# Side-chain replacements in a nanobody directed at TusC

The nanobody covers a mostly helical surface of TusC, a sulfurtransferase complex subunit from Idiomarinaceae. Aliphatic and aromatic side chains share this surface with acidic and basic ones. All structures and changes in binding described here are predictions of a computational model, and none is an experimental observation.

Target sequence: MTMKRIAILQCSAARDSATEALDIALALASFDYPVQLILSDEAVKSLLNQPSKRYAMLELLDAEPIAISSTNITDTTALPANIDTVIVSPQQLKHHLNQFDEVLQFS

Starting nanobody sequence: QLQLVESGGGLVQAGGSMRLSCAASGFTDNSIMGWHRQAPGKQRELVAKIFRALTQYDDSVKGRFTISRDNTKNTVYLQMNSLKVEDTAVYYCAAIDLSSEDLPNYWGQGTQVTVSS

Residues are numbered sequentially along each chain, without an antibody numbering scheme. Of the nanobody's three binding loops, CDR1 and CDR2 initially meet the target between Glu20 and Tyr33, while CDR3 reaches target Leu26, Arg54 and Met57. Each mutant is made from the best design so far and compared with it, beginning with the starting sequence.

## CDR1, CDR2 and the surface around target Phe31

The A53E replacement puts an acid in CDR2, where binder Ala53 has no lasting contact with the target. Predicted affinity is essentially unchanged, and the replacement is not kept. The glutamate finds no partner either, which probably explains why the added charge matters so little.

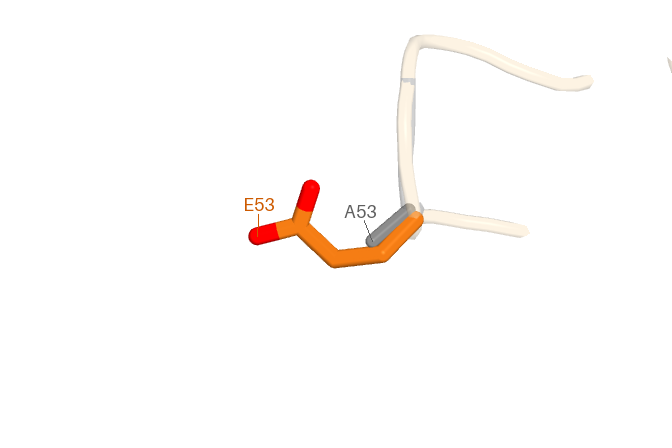
The A53E site, with the old side chain in gray and the new one in orange; target residues, blue in the close-ups, are too distant to appear here. Only one of the repeated predictions is pictured each time, with dashes for its possible hydrogen bonds; the text follows the consensus of the predictions, so the two can differ.

Binder Lys49 in CDR2 donates a hydrogen bond to the backbone of target Ser30 and lies against target Phe31. With K49H, the nanobody is far less likely to bind, by the model, so lysine stays. The mutant cannot be placed reliably on the target. A shorter, more rigid histidine may be unable to both reach the backbone and cover the ring.

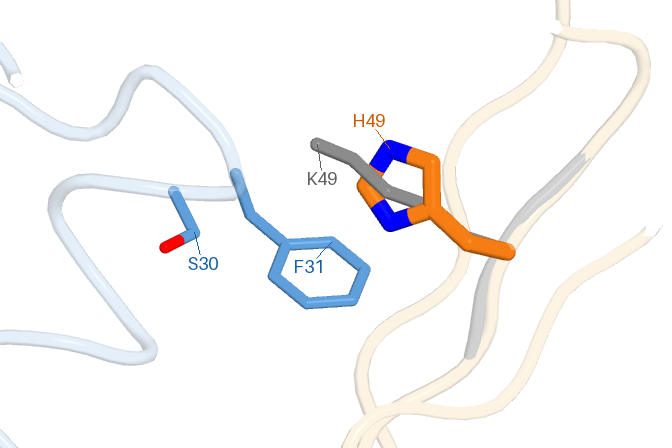
K49H, overlaid on the earlier design's pose, with target Ser30 and Phe31.

Q56I changes a CDR2 glutamine that rests on target Phe31 and forms a hydrogen bond with target Asp32. The replacement is computed to be strongly unfavorable and is dropped. No well-defined complex emerges. Isoleucine has no side-chain hydrogen bond donor, and its branching may also fit poorly beside the ring.

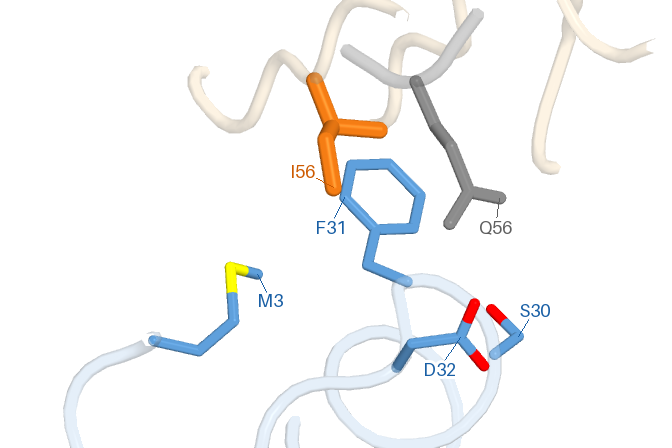
Q56I beside target Met3, Ser30, Phe31 and Asp32.

I50L+L98G+S100T spans two loops. Binder Ile50 in CDR2 grazes target Phe31, while in CDR3 the backbone of Leu98 forms a hydrogen bond with target Arg54 and Ser100 brushes that same arginine. Predicted affinity decreases sharply, and none of the three is retained. The binding geometry becomes uncertain. Glycine could loosen CDR3, although its effect cannot be separated from those of the other replacements.

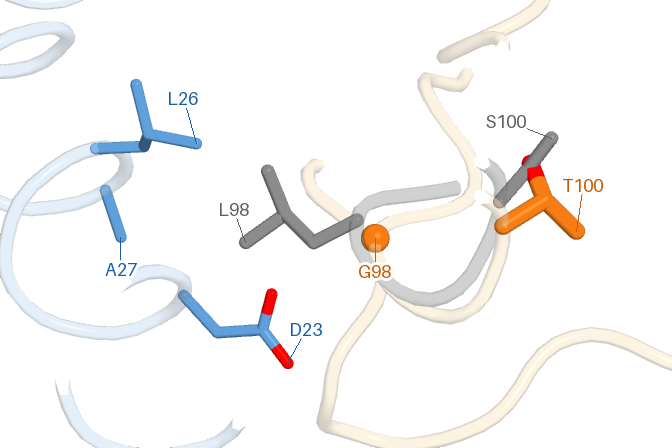
L98G and S100T, superimposed on the earlier design's pose, with target Asp23, Leu26 and Ala27.

In CDR1, N30D replaces an asparagine that is hydrogen bonded to target Asp23. The change is computed to be neutral, and asparagine remains. The new aspartate sits near the like charges of target Glu20 and Asp23, so the contacts do not explain the absence of a penalty. The original hydrogen bond may simply contribute little.

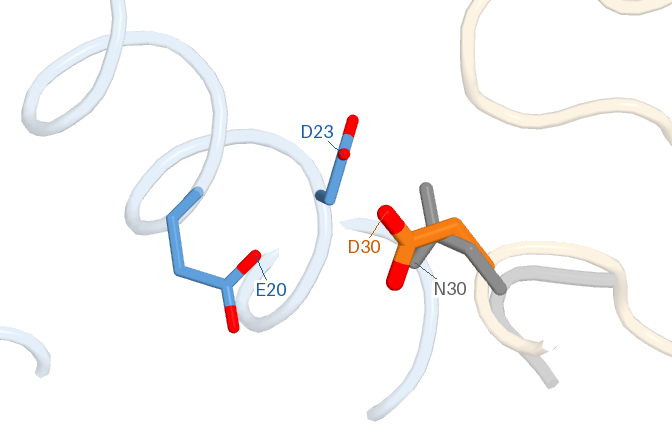
N30D near target Glu20 and Asp23.

L54F enlarges a CDR2 leucine that nestles among target Leu28, Phe31 and Tyr33. By the model, this mutant is less likely to bind, and it is set aside. Its placement on the target is unresolved. Phenylalanine is also hydrophobic, but its broad ring may not fit the space that leucine occupies.

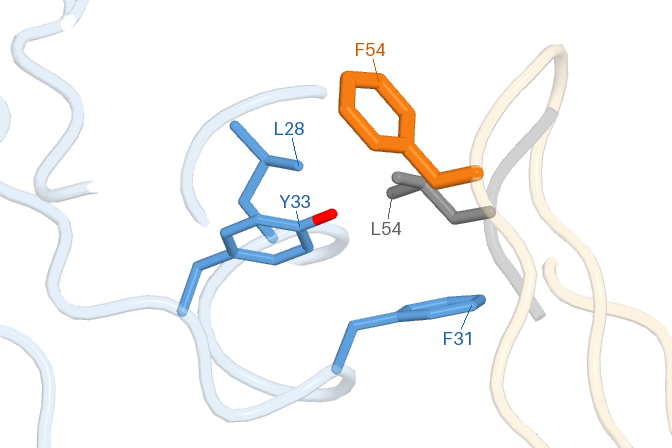
L54F with target Leu28, Phe31 and Tyr33.

Binder Ile32 in CDR1 also presses against target Phe31, and I32L exchanges it for its isomer. Predicted affinity decreases greatly, so isoleucine is kept. The model offers no dependable arrangement of the two proteins. Because size and hydrophobicity hardly change, the position of the branch probably matters, either for meeting the ring or for shaping the loop.

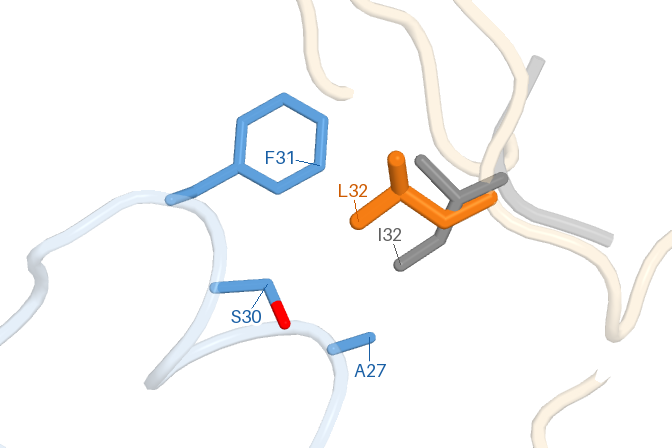
I32L with target Ala27, Ser30 and Phe31.

K49I+L54V+L103D alters binder Lys49, which contacts target Ser30 and Phe31, and binder Leu54, which contacts target Leu28, Phe31 and Tyr33. It also alters Leu103 in CDR3, which lies on target Leu26, Arg54 and Met57. The combination is computed to be highly unfavorable and is discarded. No clear binding mode remains. Losing a hydrogen bond donor, shortening a hydrophobic side chain and placing an acid on a largely nonpolar patch could each contribute.

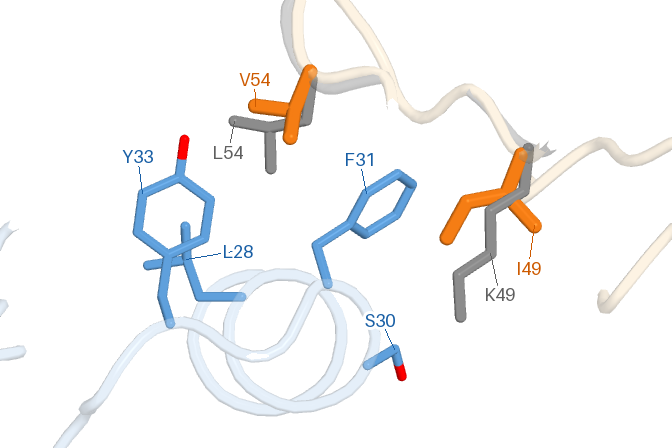
L54V and K49I, overlaid on the earlier design's pose, with target Leu28, Ser30, Phe31 and Tyr33.

I32P+L54T+S100R replaces binder Ile32 and Leu54, both in contact with target Phe31, together with binder Ser100 at the fringe of target Arg54. Predicted affinity decreases, leaving the starting sequence as the best design so far. The nanobody adopts a different pose. Its Pro32 meets target Ala27, Leu28 and Phe31, and its Arg100 has no stable partner. Binder Thr54 lies against target Lys4 and Ile6 and forms a hydrogen bond with target Glu102. These contacts apparently do not make up for the original arrangement, though no single replacement can be blamed.

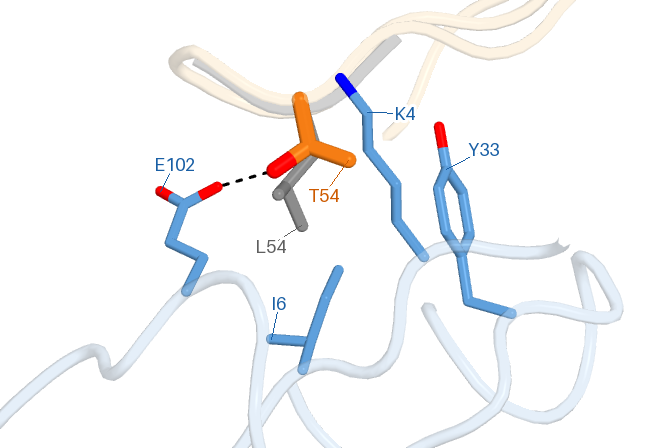
L54T, with the old binder superimposed on the new pose, near target Lys4, Ile6, Tyr33 and Glu102.

## CDR3 and the helical surface at target Asp23 and Met57

On its own, S100T adds a methyl group to the CDR3 serine that skims target Arg54. The mutant is about as likely to bind as before, by the model, and is not carried forward. Threonine makes the same marginal contact, while the salt bridge from binder Arg52 to target Glu20 disappears. This suggests that the bridge is dispensable, and that the earlier loss with I50L+L98G+S100T owes more to the other two replacements.

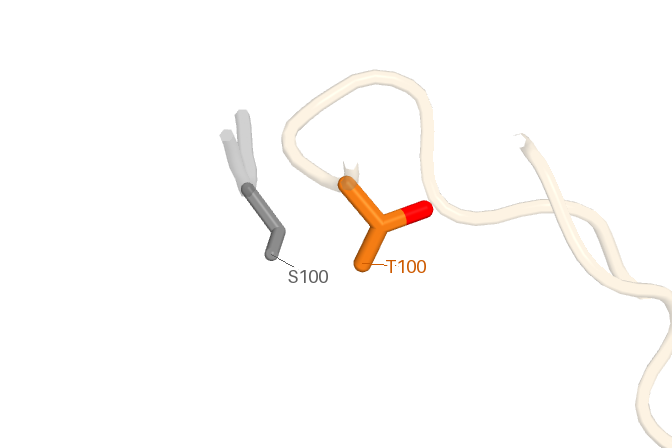
The S100T site, with no target residue near enough to be drawn.

S99R places a long, basic side chain at a CDR3 position where serine has no persistent target contact. Predicted affinity increases greatly, and this mutant becomes the best design so far. Binder Arg99 lies along target Thr19 and Asp23 and forms a salt bridge with the aspartate. Elsewhere, binder Glu101 gains a contact with target Lys53, and binder Asn30 loses its hydrogen bond to target Asp23. The gain probably arises because arginine has the reach and charge to engage an acidic site that serine leaves unused.

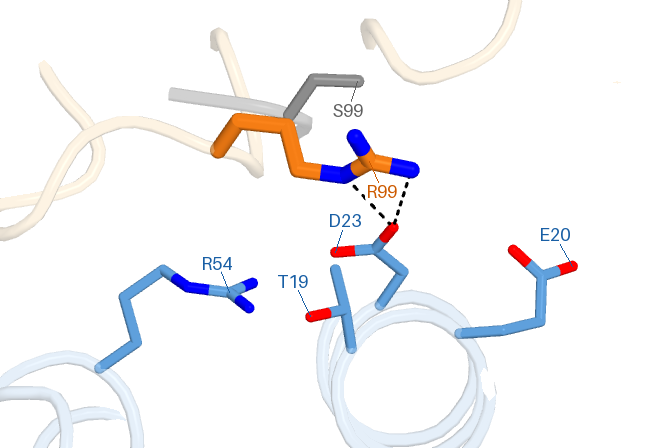
S99R with target Thr19, Glu20, Asp23 and Arg54.

With Arg99 in place on the binder, S100M lengthens the neighboring serine, which still makes only glancing contact with target Arg54. The replacement is computed to be unfavorable and is not adopted. Methionine touches the target arginine just as lightly, so the contacts give no clear reason for the loss.

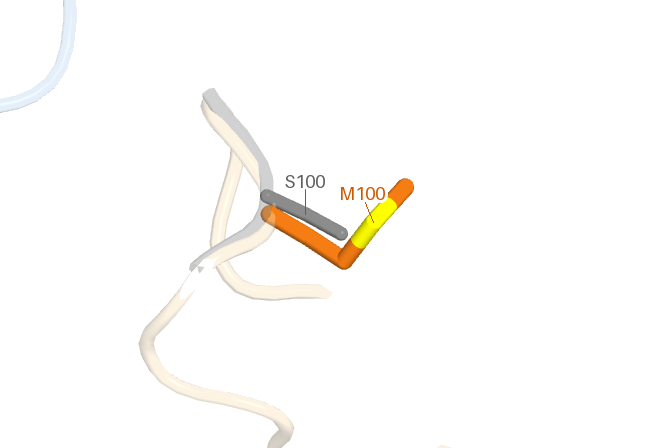
The S100M site, with no target residue within drawing range.

Binder Leu98 now rests on target Ala27 in addition to making its backbone hydrogen bond with target Arg54. L98K makes the nanobody much less likely to bind, by the model, and leucine is retained. The lysine contacts target Asp23 without forming a salt bridge. Both former interactions vanish, as does the contact between binder Glu101 and target Lys53. A positive charge thus seems useful only where it is well placed, and this position may need a nonpolar side chain to seat the loop.

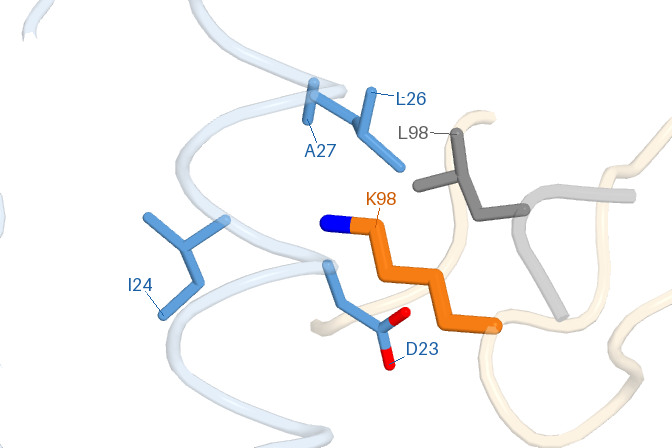
L98K with target Asp23, Ile24, Leu26 and Ala27.

L103M exchanges the CDR3 leucine lying on target Leu26 and Met57 for an unbranched hydrophobic residue. Predicted affinity increases, and the replacement joins S99R in the best design so far. Binder Met103 keeps both contacts and extends to target Leu61. Binder Leu98 also gains a contact with target Leu26, although binder Arg99 now sits near the like charge of target Arg54. The longer, flexible methionine probably covers this nonpolar patch more fully.

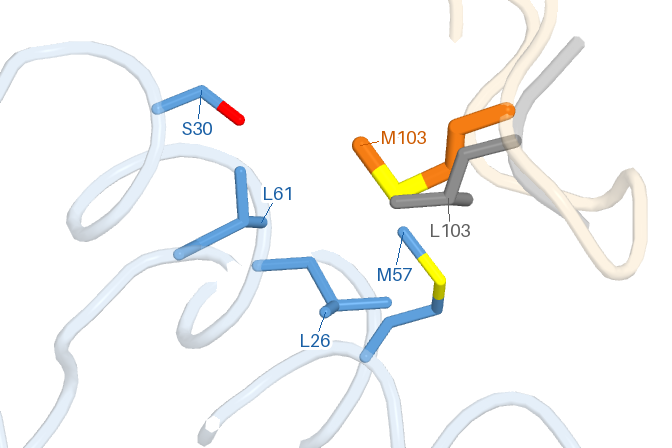
L103M with target Leu26, Ser30, Met57 and Leu61.

## The charged rim and adjoining hydrophobic patches

R52H+S100W+E101D changes binder Arg52 in CDR2, which forms a salt bridge with target Glu20. It also changes two CDR3 residues: Ser100, which brushes target Arg54, and Glu101, which leans on target Lys53. The set is computed to be strongly unfavorable and is rejected. The model settles on no reliable complex. A bulky tryptophan or a shortened acid could disturb CDR3, and histidine may also play a part, but their effects are not separated.

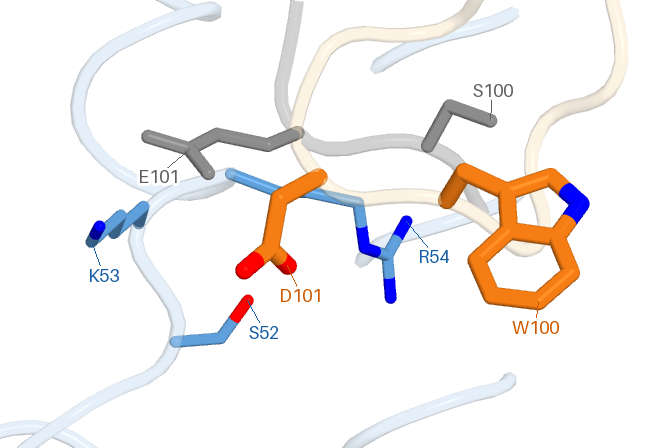
E101D and S100W near target Ser52, Lys53 and Arg54.

In M33L+R52K+T55I, the binder arginine paired with target Glu20 is replaced along with Met33 in CDR1, which has no regular target contact, and Thr55 in CDR2, which grazes target Phe31. This mutant is more likely to bind, by the model, and all three replacements are carried forward. Binder Lys52 lacks the salt bridge and only skims target Ile24. Binder Leu33 still has no partner, and binder Ile55 remains at the edge of target Phe31. Nearby, binder Leu54 gains a contact with target Ala27. A subtle reseating of CDR2 may account for the gain, which cannot be assigned to any one replacement.

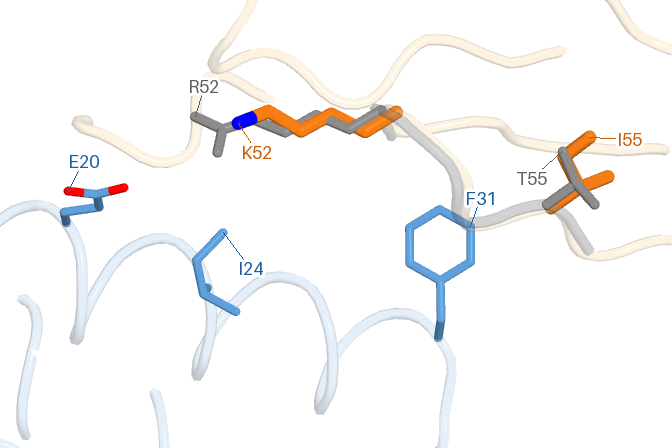
R52K and T55I with target Glu20, Ile24 and Phe31.

K49W+E101D+M103W shortens binder Glu101 beside target Lys53 and introduces two tryptophans. One replaces binder Lys49 at target Ser30 and Phe31, and the other replaces binder Met103 at target Leu26, Met57 and Leu61. Predicted affinity decreases steeply, and the best design so far stands. No trustworthy pose is obtained. Crowding by the large rings is plausible, but the shorter acid, present in another strongly unfavorable mutant, may contribute as well.

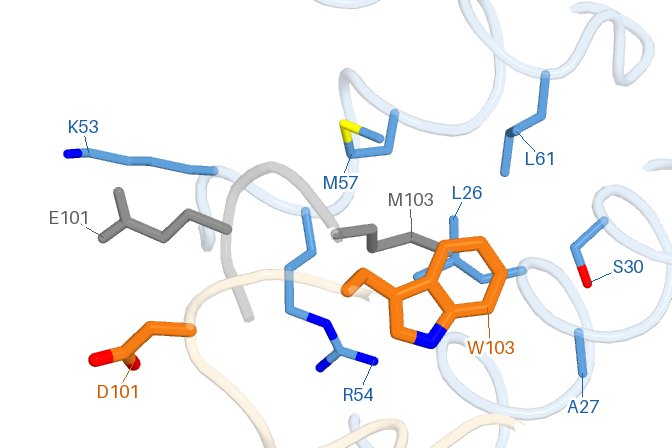
M103W and E101D with target residues including Leu26, Lys53, Arg54, Met57 and Leu61.

N105I makes a CDR3 position hydrophobic where asparagine has no sustained contact with the target. Predicted affinity holds about level, and the replacement is left out. Isoleucine also makes no lasting contact, consistent with a position outside the interface.

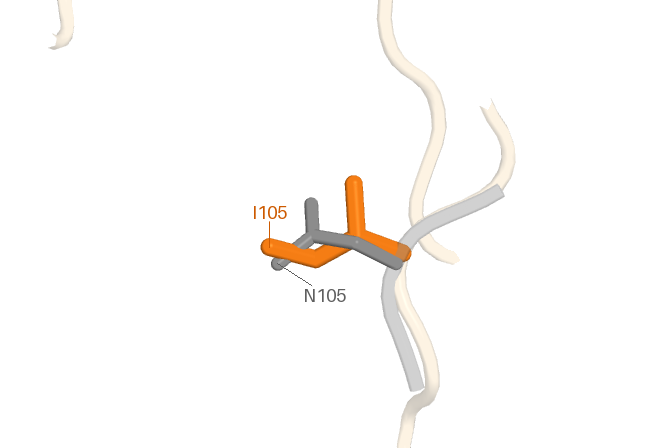
The N105I site, with no target residue close enough to appear.

L33M+Q56K+M103L restores two starting residues, replacing binder Leu33, which has no target partner, and binder Met103, which covers target Leu26, Met57 and Leu61. It also puts lysine in place of binder Gln56, which contacts target Phe31 and Asp32. By the model, the mutant is far less likely to bind, and it is not kept. Binder Lys56 stays against target Phe31 and forms a salt bridge with target Asp32, while binder Leu103 falls short of target Leu61 and binder Met33 remains out of contact. Undoing L103M probably explains part of the loss, but the shares of the other two replacements are unknown. A new salt bridge evidently does not ensure higher predicted affinity.

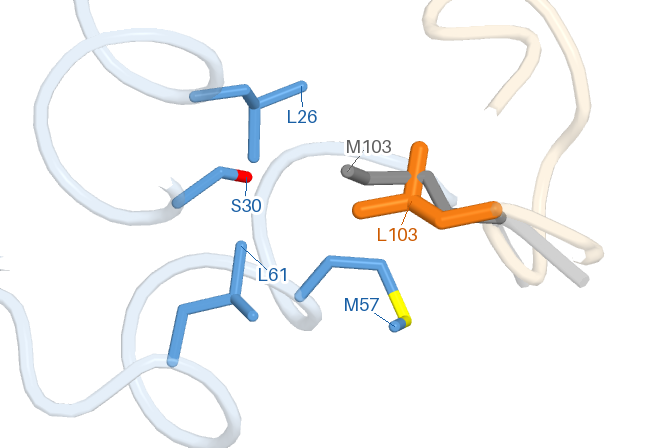
M103L with target Leu26, Ser30, Met57 and Leu61.

## The interface as a whole

The best design overall is M33L+R52K+T55I+S99R+L103M. Its predicted affinity is much higher than that of the starting nanobody, and its interface is modelled with confidence.

Final nanobody sequence: QLQLVESGGGLVQAGGSMRLSCAASGFTDNSILGWHRQAPGKQRELVAKIFKALIQYDDSVKGRFTISRDNTKNTVYLQMNSLKVEDTAVYYCAAIDLRSEDMPNYWGQGTQVTVSS

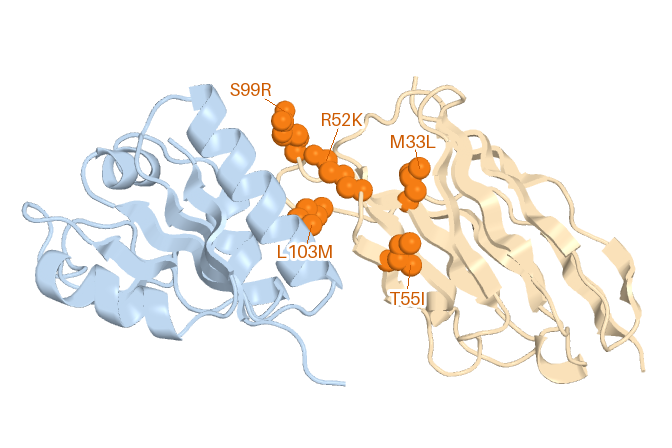
The whole final complex, with the target in pale blue, the binder in pale orange and the side chains that differ from the start as orange spheres.

The predictions favor a binder that surrounds target Phe31 with closely fitted side chains, here Ile32, Lys49, Phe51, Leu54 and Gln56. On the binder, position 32 appears to need the branching of isoleucine, and position 54 an aliphatic residue the size of leucine. Positions 49 and 56 suit long polar side chains that lie on the ring while forming hydrogen bonds, lysine with the backbone of target Ser30 and glutamine with target Asp32. Binder Phe51 supplies an aromatic contact, although no alternative is tested there.

In CDR3, the predictions favor leucine at position 98 against target Leu26 and Ala27, arginine at 99 paired with target Asp23, and methionine at 103 across target Leu26, Met57 and Leu61. Binder Glu101 adds a contact with target Lys53. Binder Leu33, Lys52 and Ile55 are supported only as a group, while the replacements tried at binder positions 30, 53 and 105 make little difference.

The predictions argue against reshaping the side chains packed around target Phe31, even conservatively, and against lysine at binder position 98. Binder position 100 seems best kept small, as serine or threonine. Glycine at binder position 98, aspartate at 101, and aspartate or tryptophan at 103 also warrant caution, although the evidence against them comes only from combined replacements.